The target was an integrating conjugative element protein from Pseudomonas.

Target sequence: MRLSYAWVFAILALNCNGSFAEDPKLQYAEARYSEDDMLPVRTTALSPGSVQRRTMNAAGLPAFFLIGDDDRSRIWLKQRLPQLTKLKATGLVVNVESKSALVNLRQMAPGLTLSPVSADDLANRLDLRHYPVLITARSIEQ

Starting binder sequence: NEKKKVLEIIEEILKKTDEEDFDEEKSLKQLEPVYEFLKNFKGDEAIVISLYILVVIILRSLQEKDYKMAKEQFKKFMERFKKINQ

Structure prediction before any mutation:
Amino acid sequence: MRLSYAWVFAILALNCNGSFAEDPKLQYAEARYSEDDMLPVRTTALSPGSVQRRTMNAAGLPAFFLIGDDDRSRIWLKQRLPQLTKLKATGLVVNVESKSALVNLRQMAPGLTLSPVSADDLANRLDLRHYPVLITARSIEQ
Amino acid sequence: NEKKKVLEIIEEILKKTDEEDFDEEKSLKQLEPVYEFLKNFKGDEAIVISLYILVVIILRSLQEKDYKMAKEQFKKFMERFKKINQ
């Protein structure tokens, strides 16, 4: 459990260059790789809500979806599980408070990857404000 | 310049995934410059988004020791990354 997404989280969360003034890399490397240390994950740009379907033209984009640990996300995940499984879609858990919430979401979606990731940069690039949402090469849809 | 550095990093990690003593922690550290490049990159939004998702898949595959999946996704990453205009 010491290997984690900590530095992926740091890259996806912020666009900043001057974060490492002292010798934080030595301490950072030892602690960075635990998924528990990444929690809570927050994405300020996104909240639960409605997403209007729109067309994509992004050939080769892997299918992925964004969810949080809220009830709207849980209902959606349950309803869409067959579609998400068929697509082999990757799940980004973009707002999640705790390890137990993350474990509960993973139990609802056996066979899918659910990774805790701050997605402010993705949200801005995709002009998204809400989740749950499925993104494919051809569409953004709820 | 920096694009070539990123490609060299990915190629090196791909070679190491075939080794019995593959070190996941080392590979994760080697990916740090890749993440900094993507974070600072402007333009080609569809390609950049796909590269972010490929990195998420790769990291999870390495953690689960699914090196076949990791290699497949690294190859897709390289194909896409070569197309970005730097």
């Amino acid at each position: 459990m010491r290997l984690s997404y900590a530095w992926v989280f740091a890259i996806l969360a912020l666009n900043c260059n001057g974060s490492f003034a002292e010798d934080p890399k030595l301490q950072y490397a030892e602690a960075r790789y635990s998924e528990d240390d990444m929690l809570p994950v927050r994405t300020t740009a996104l909240s639960p809500g409605s997403v209007q379907r729109r067309t994509m033209n992004a050939a080769g984009l892997p299918a992925f979806f964004l969810i949080g640990d809220d009830d709207r996300s849980r209902i959606w995940l349950k309803q869409r599980l067959p579609q998400l499984t068929k697509l082999k879609a990757t799940g980004l858990v973009v707002n999640v408070e705790s390890k137990s919430a993350l474990v509960n979401l993973r139990q609802m979606a056996p066979g899918l990857t659910l990774s805790p990731v701050s997605a402010d940069d993705l949200a801005n690039r995709l002009d998204l404000r809400h989740y749950p949402v499925l993104i494919t090469a051809r569409s953004i849809e709820q | 310049n920096e694009k070539k550095k990123v490609l060299e990093i990915i190629e090196e990690i791909l070679k190491k995934t075939d080794e019995e003593d593959f070190d996941e922690e080392k590979s994760l550290k080697q990916l740090e410059p890749v993440y900094e490049f993507l974070k600072n990159f402007k333009g080609d939004e569809a390609i950049v988004i796909s590269l972010y998702i490929l990195v998420v898949i790769i990291l999870r595959s390495l953690q689960e020791k699914d090196y076949k999946m990791a290699k497949e996704q690294f190859k897709k990453f390289m194909e896409r990354f070569k197309k970005i205009n730097q």

Every structure and effect reported here came from a computed prediction, and none was measured.

## Trial 1

Looked at L38F with N40Y, both in the binder's second helix. L38 had grazed target R125, while N40 had no steady contact. Predicted call: greatly reduced binding. The variant found no reliable pose, so the starting design remained the current lead. Two added aromatic rings may have been hard to accommodate, but no contacts were available to check this.

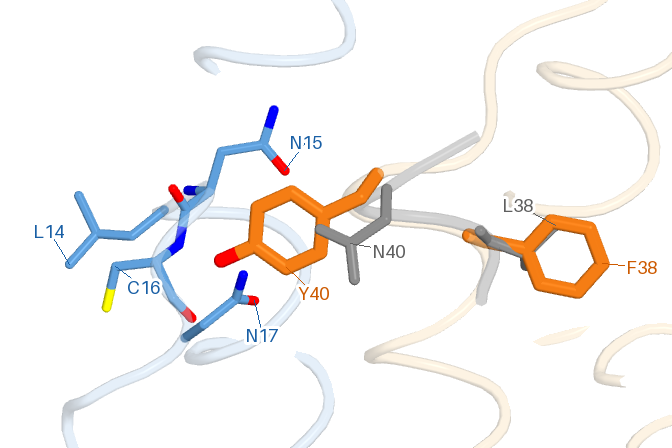
L38F and N40Y laid onto the earlier pose near target L14, N15, C16 and N17, with old side chains gray, new ones orange and target residues blue. Only one of the repeated predictions is pictured each time, with dashes for its possible hydrogen bonds; a bond that most other predictions lack is treated as absent in the text.

## Trial 2

Y52F and L54M changed the third helix. Y52 had hydrogen-bonded to target D121 and rested against L122; L54 had no regular partner. Predicted affinity turned out lower, and both changes were dropped. In a shifted pose, F52 lay against target V117 and L122, and M54 made no lasting contact. Phenylalanine lacks the hydroxyl that reached D121, a plausible cause of the decline.

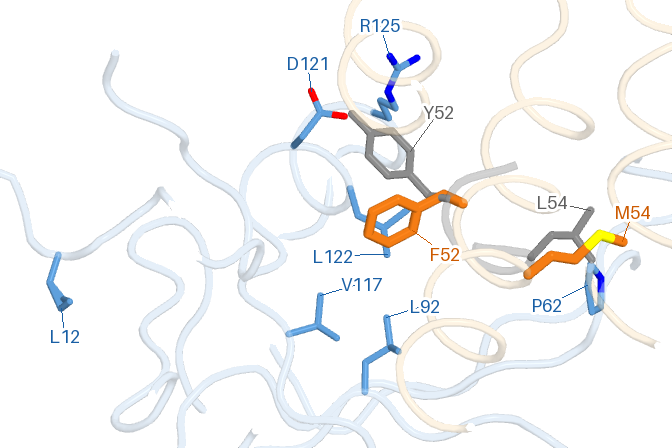
Y52F and L54M, with target residues including V117, D121 and L122.

## Trial 3

This trial combined L31N, E32R, I53V and R80Y. L31 and E32 had brushed target W7 and I11, respectively. I53 had sat against target P62 and F64, and R80, in the fourth helix, had touched target G60 and hydrogen-bonded to its backbone. It seemed that the set left predicted affinity far lower, and it was discarded. No dependable pose emerged. Shrinking I53 or removing the R80 side chain's hydrogen bond could have mattered, though the changes could not be separated.

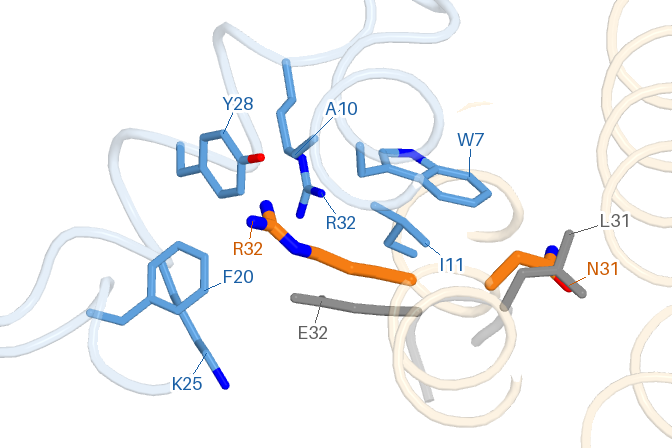
E32R and L31N laid onto the earlier pose, near target W7, I11, Y28 and R32.

## Trial 4

L31R was paired with I53L. L31 had lightly touched target W7, and I53 had met target P62 and F64. Modelled binding deteriorated sharply, leaving the current lead in place. The pose was again uncertain. Leucine is as hydrophobic as isoleucine but branches differently, so this patch may be sensitive to shape. However, both trials at position 53 also made L31 polar, which could equally explain the losses.

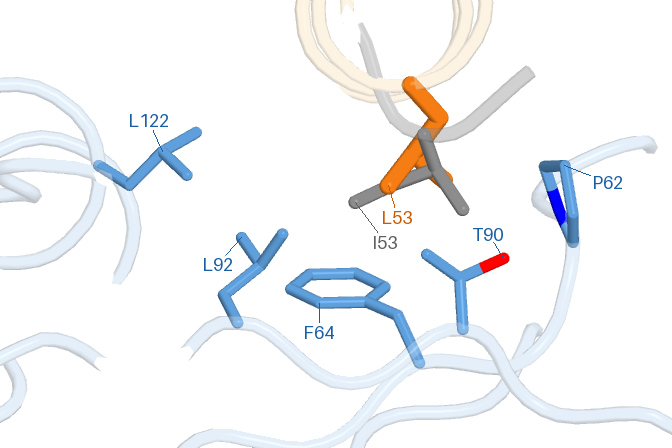
I53L beside target P62, F64, T90, L92 and L122.

## Trial 5

E32M and K39N altered the second helix, where E32 had grazed target I11 and K39 had grazed target R125. In silico, affinity declined steeply relative to the current lead, and neither change was kept. The variant had no trustworthy pose, and such faint original contacts did not explain so large a loss.

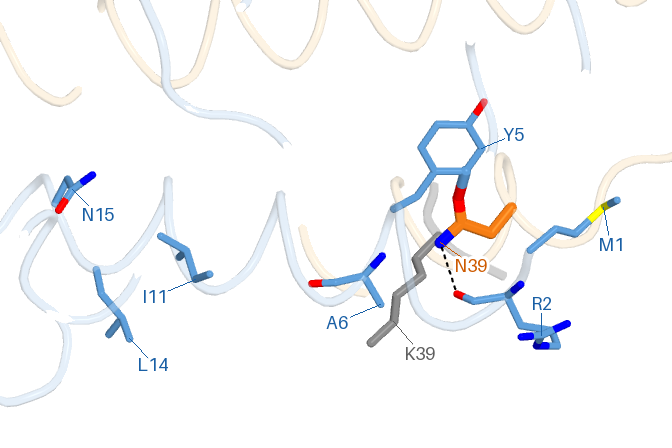
K39N near target Y5, I11, L14 and N15.

## Trial 6

Next came E25K in the second helix and L54Y in the third. E25 had only skimmed target Y33, and L54 had no steady contact. The variant was predicted to be better able to bind, and it became the current lead with both changes.

The pose shifted: K25 settled against target Y33 and Y54 against target P62, while binder Y35 lost its contact with target W7. Lysine's long aliphatic stem can lie along an aromatic ring, and tyrosine offers a broad face to proline. Either contact might have supplied the gain.

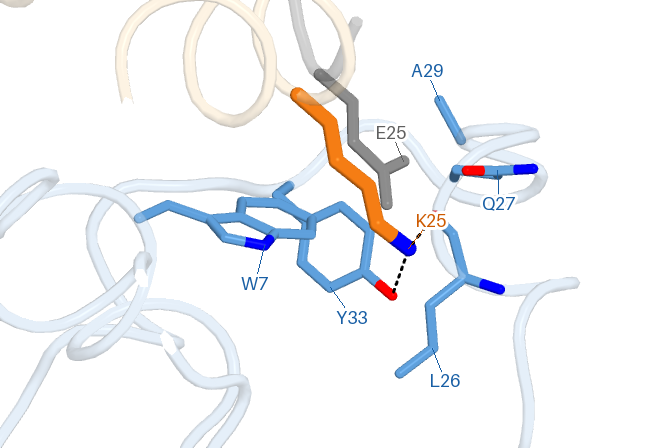
E25K near target A29 and Y33, with the old binder laid onto the new pose.

## Trial 7

Looked at L31I, E32R, Y52D and K65A together. Only Y52 had been engaged, through its hydrogen bond to target D121 and its contact with L122. Predicted call: reduced binding, so the set was dropped. In a shifted pose, D52 touched and hydrogen-bonded to target Y5 instead, and the other three positions stayed off the interface. A short, acidic side chain probably made a poor match for acidic D121 and hydrophobic L122.

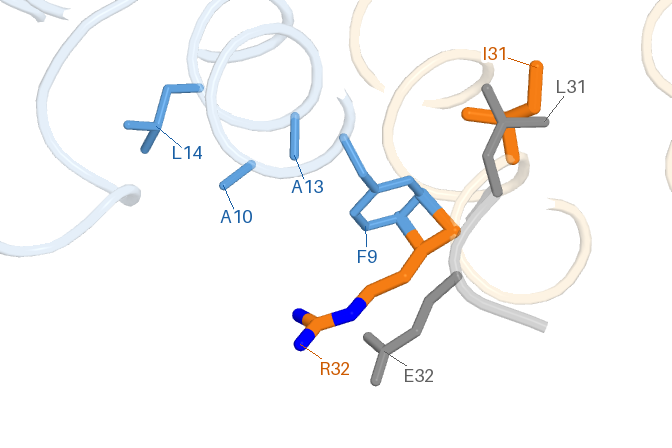
E32R and L31I near target F9, A10, A13 and L14.

## Trial 8

E32K and K65R changed a second-helix residue and a loop residue, neither in regular contact with the target. Predicted affinity turned out essentially unchanged, and the current lead stood. The pose moved, but neither new side chain found a partner. Even a charge reversal at position 32 appeared tolerable here, probably because it lay outside the interface.

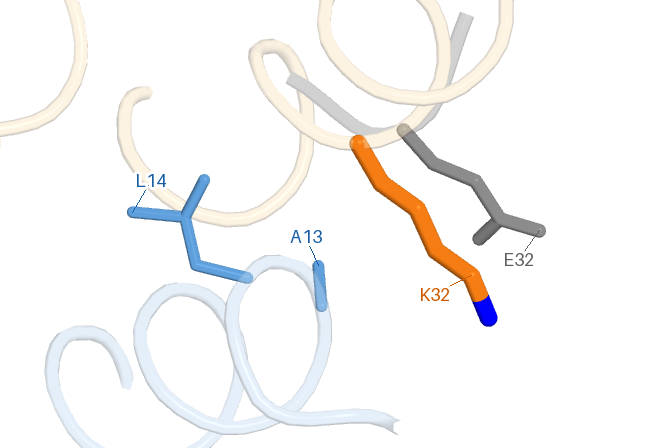
E32K near target A13 and L14.

## Trial 9

This variant carried E24D, K25H, L38Y and I57F. E24 had no steady contact, K25 had rested on target Y33, the backbone of L38 had a hydrogen bond with target R125, and I57 had grazed target T90. The set appeared to leave predicted affinity much lower and was not kept. No reliable pose was found. As in trial 1, a ring at position 38 accompanied a large loss, perhaps through crowding, although the other changes could also have been responsible.

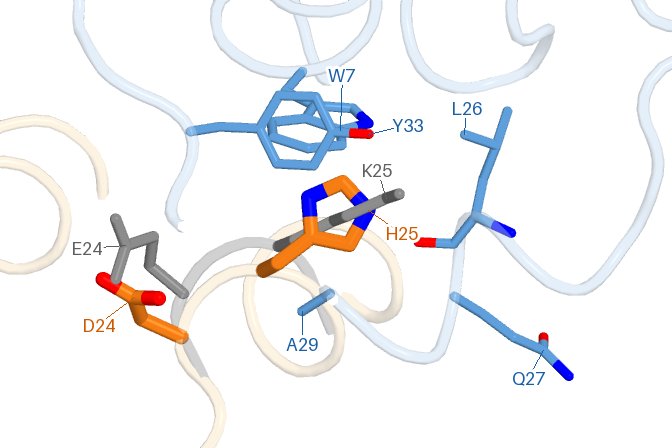
K25H and E24D laid onto the earlier pose, near target Q27, A29 and Y33.

## Trial 10

D23N changed a loop residue with no steady contact, and Y52W replaced the tyrosine that met target D121 and L122. Computed binding deteriorated greatly, and the pair was discarded.

N23 stayed unengaged. W52 reached target L3, L92, V117 and L122 but lacked the hydrogen bond to D121. As the pose shifted, binder Y35 gained contact with target Y5, and binder R80 bonded to the backbone of target A59. Binder K39 and V48, however, both lost hold of target R125. The larger ring probably displaced the binder, and its extra hydrophobic contacts did not appear to compensate.

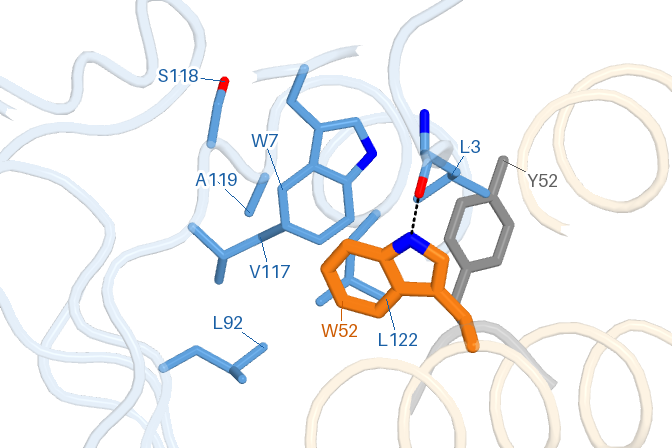
Y52W among target L3, L92, V117 and L122.

## Trial 11

E24L was tried with I57P. E24 had no regular partner, while I57, in the third helix, had lightly touched target T90. In silico, affinity fell far below that of the current lead, which was retained. The variant had no dependable pose. Proline cannot donate a helical backbone hydrogen bond, so it may have distorted the main binding helix.

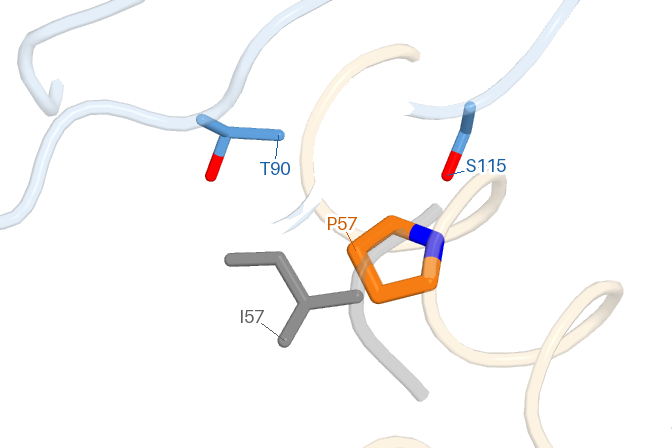
I57P beside target T90 and S115.

## Trial 12

Y35T and S50D changed the second and third helices. Y35 had no steady contact by this point, and S50 had skimmed target G60, L61 and P62. The variant was predicted to be much less able to bind and was dropped.

The binder took a different pose. T35 remained unengaged, while D50 formed a salt bridge and a backbone hydrogen bond with target R125 but sat near the like charge of D121. Aspartate probably suited the original nonpolar surroundings poorly, and a new salt bridge was no guarantee of a better interface.

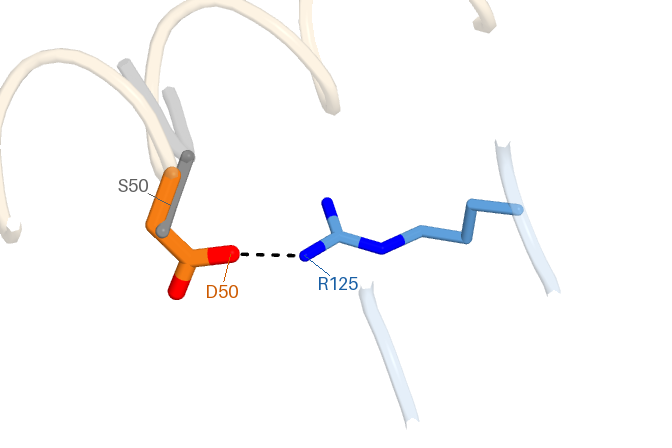
S50D and target R125, with the old binder laid onto the new pose.

## Trial 13

Looked at K26R in the second helix and A46Y in the third. K26 had no regular partner, and A46 had rested against target A58. Predicted call: enhanced binding. Both changes entered the current lead.

Y46 kept the A58 contact and extended to target M56, while R26 stayed off the interface. The pose shifted, and binder K39 lost its backbone hydrogen bond with target R125. The ring's wider hydrophobic coverage was the likelier source of the gain, though it was not tested alone.

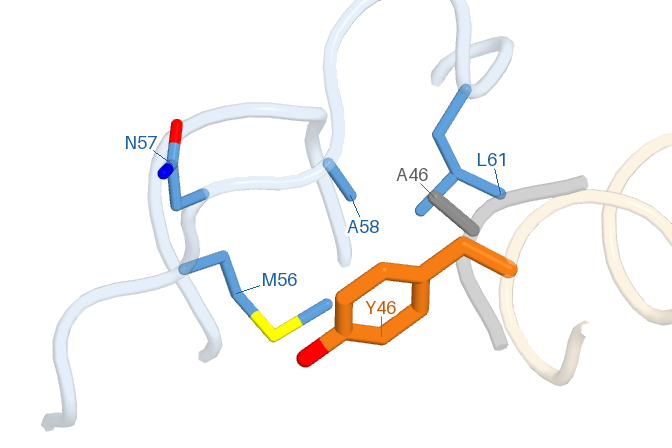
A46Y beside target M56, N57, A58 and L61.

## Trial 14

K29N, F41L, L59K and K82D were made together. Only F41, in a loop, had a steady contact, a backbone hydrogen bond with target R125. Predicted affinity turned out higher, and all four changes joined the current lead.

K59, in the third helix, lay against target Y33 and hydrogen-bonded to it. N29 grazed target Y28, A29 and Y33, L41 preserved the backbone bond, and D82 made no lasting contact. Elsewhere, binder K39 regained its bond with target R125, and binder S50 settled against target P62. Lysine's nonpolar stem and polar tip could both suit a tyrosine, but the gain belonged to the set as a whole.

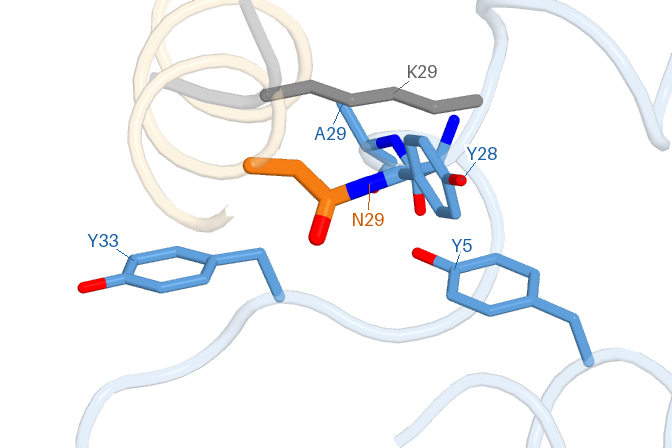
K29N near target Y5, Y28, A29 and Y33.

## Trial 15

E32L and K39S revisited the second helix. E32 had brushed target Y33 and M38, and the backbone of K39 had bonded to target R125. The pair seemed to leave predicted affinity about where it was and was not carried forward. Binder L32 rested against target R32, while S39 only grazed target D121 and R125. The new contact may have offset the lost bond, or neither may have mattered much.

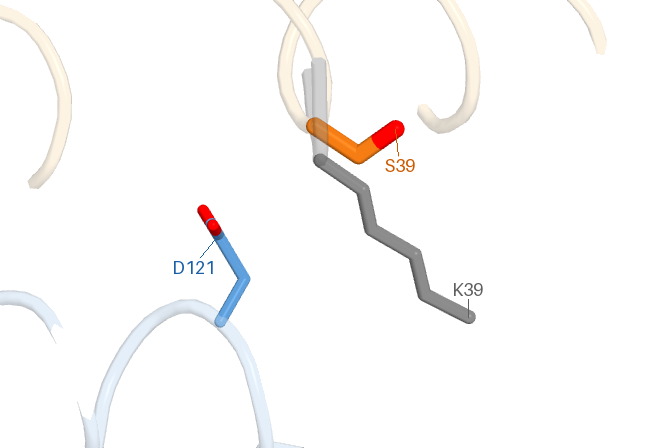
K39S near target D121.

## Trial 16

I49Y and Q63F both altered the third helix. I49 had nestled among target L61, F64, L122, R125 and L126, while Q63 had skimmed target E35. Modelled binding deteriorated sharply, and the current lead was kept.

Y49 retained L122, R125 and L126 and bonded to the R125 backbone, but lost L61 and F64. F63 lay against target E35. In the shifted pose, binder L38 and L41 lost their backbone bonds with R125, and binder E45 no longer lay against it. Tyrosine was probably too bulky for the pocket that isoleucine had filled.

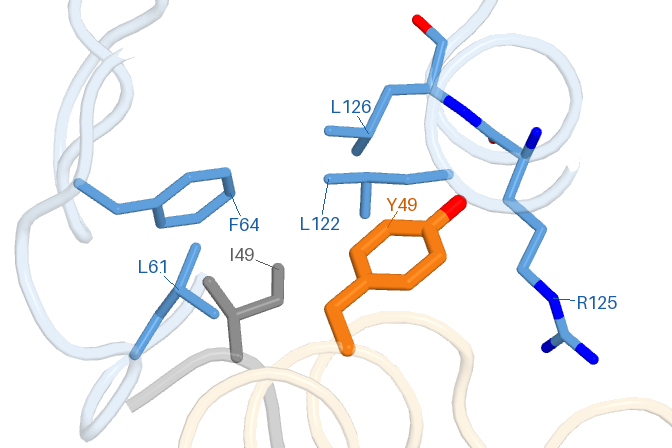
I49Y among target L61, F64, L122, R125 and L126.

## The best design

The best design came from trial 14 and carried E25K, K26R, K29N, F41L, A46Y, L54Y, L59K and K82D. It was predicted to bind far better than the starting design, with a confidently modelled interface.

Final binder sequence: NEKKKVLEIIEEILKKTDEEDFDEKRSLNQLEPVYEFLKNLKGDEYIVISLYIYVVIIKRSLQEKDYKMAKEQFKKFMERFDKINQ

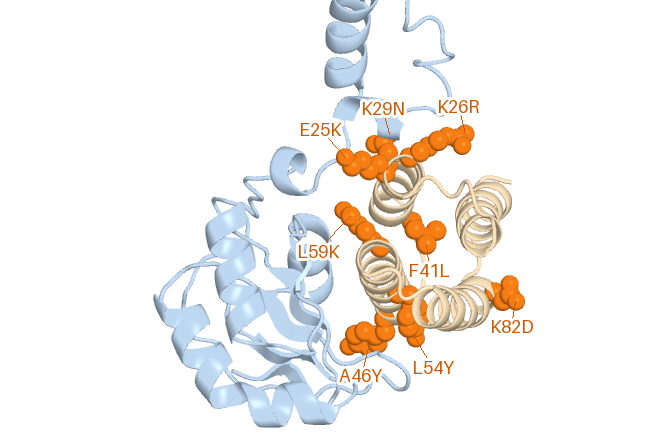
The whole final complex, with the target pale blue, the binder pale orange and side chains that differ from the start shown as orange spheres.

## What the target wants

The predictions favored an intact third helix with aliphatic side chains at its center: binder I49 in the pocket around target L61, F64, L122 and L126, I53 against target P62, F64, T90 and L92, and V56 and I57 against target L92 and T90. They favored tyrosine at position 52, pairing a ring against target L122 with a hydroxyl for D121. Around this core, the improved designs added tyrosines at 46 and 54, covering target M56, A58 and P62, and a lysine at 59 for target Y33, which binder L28 also touched.

Target R125 was the main polar anchor in the models, held by an acidic side chain at binder position 45, by V48, and by backbone hydrogen bonds from positions 38, 39 and 41. Binder R80 supplied a hydrogen bond to the backbone of target G60.

The predictions disfavored variants with rings at binder positions 38 or 49, aspartate at 50, phenylalanine or proline at 57, or any tested replacement of Y52 or I53. Because every trial combined changes, these preferences remain inferences. Overall, the predictions favored adding contacts at the rim while preserving the fit of the core and the hold on target R125.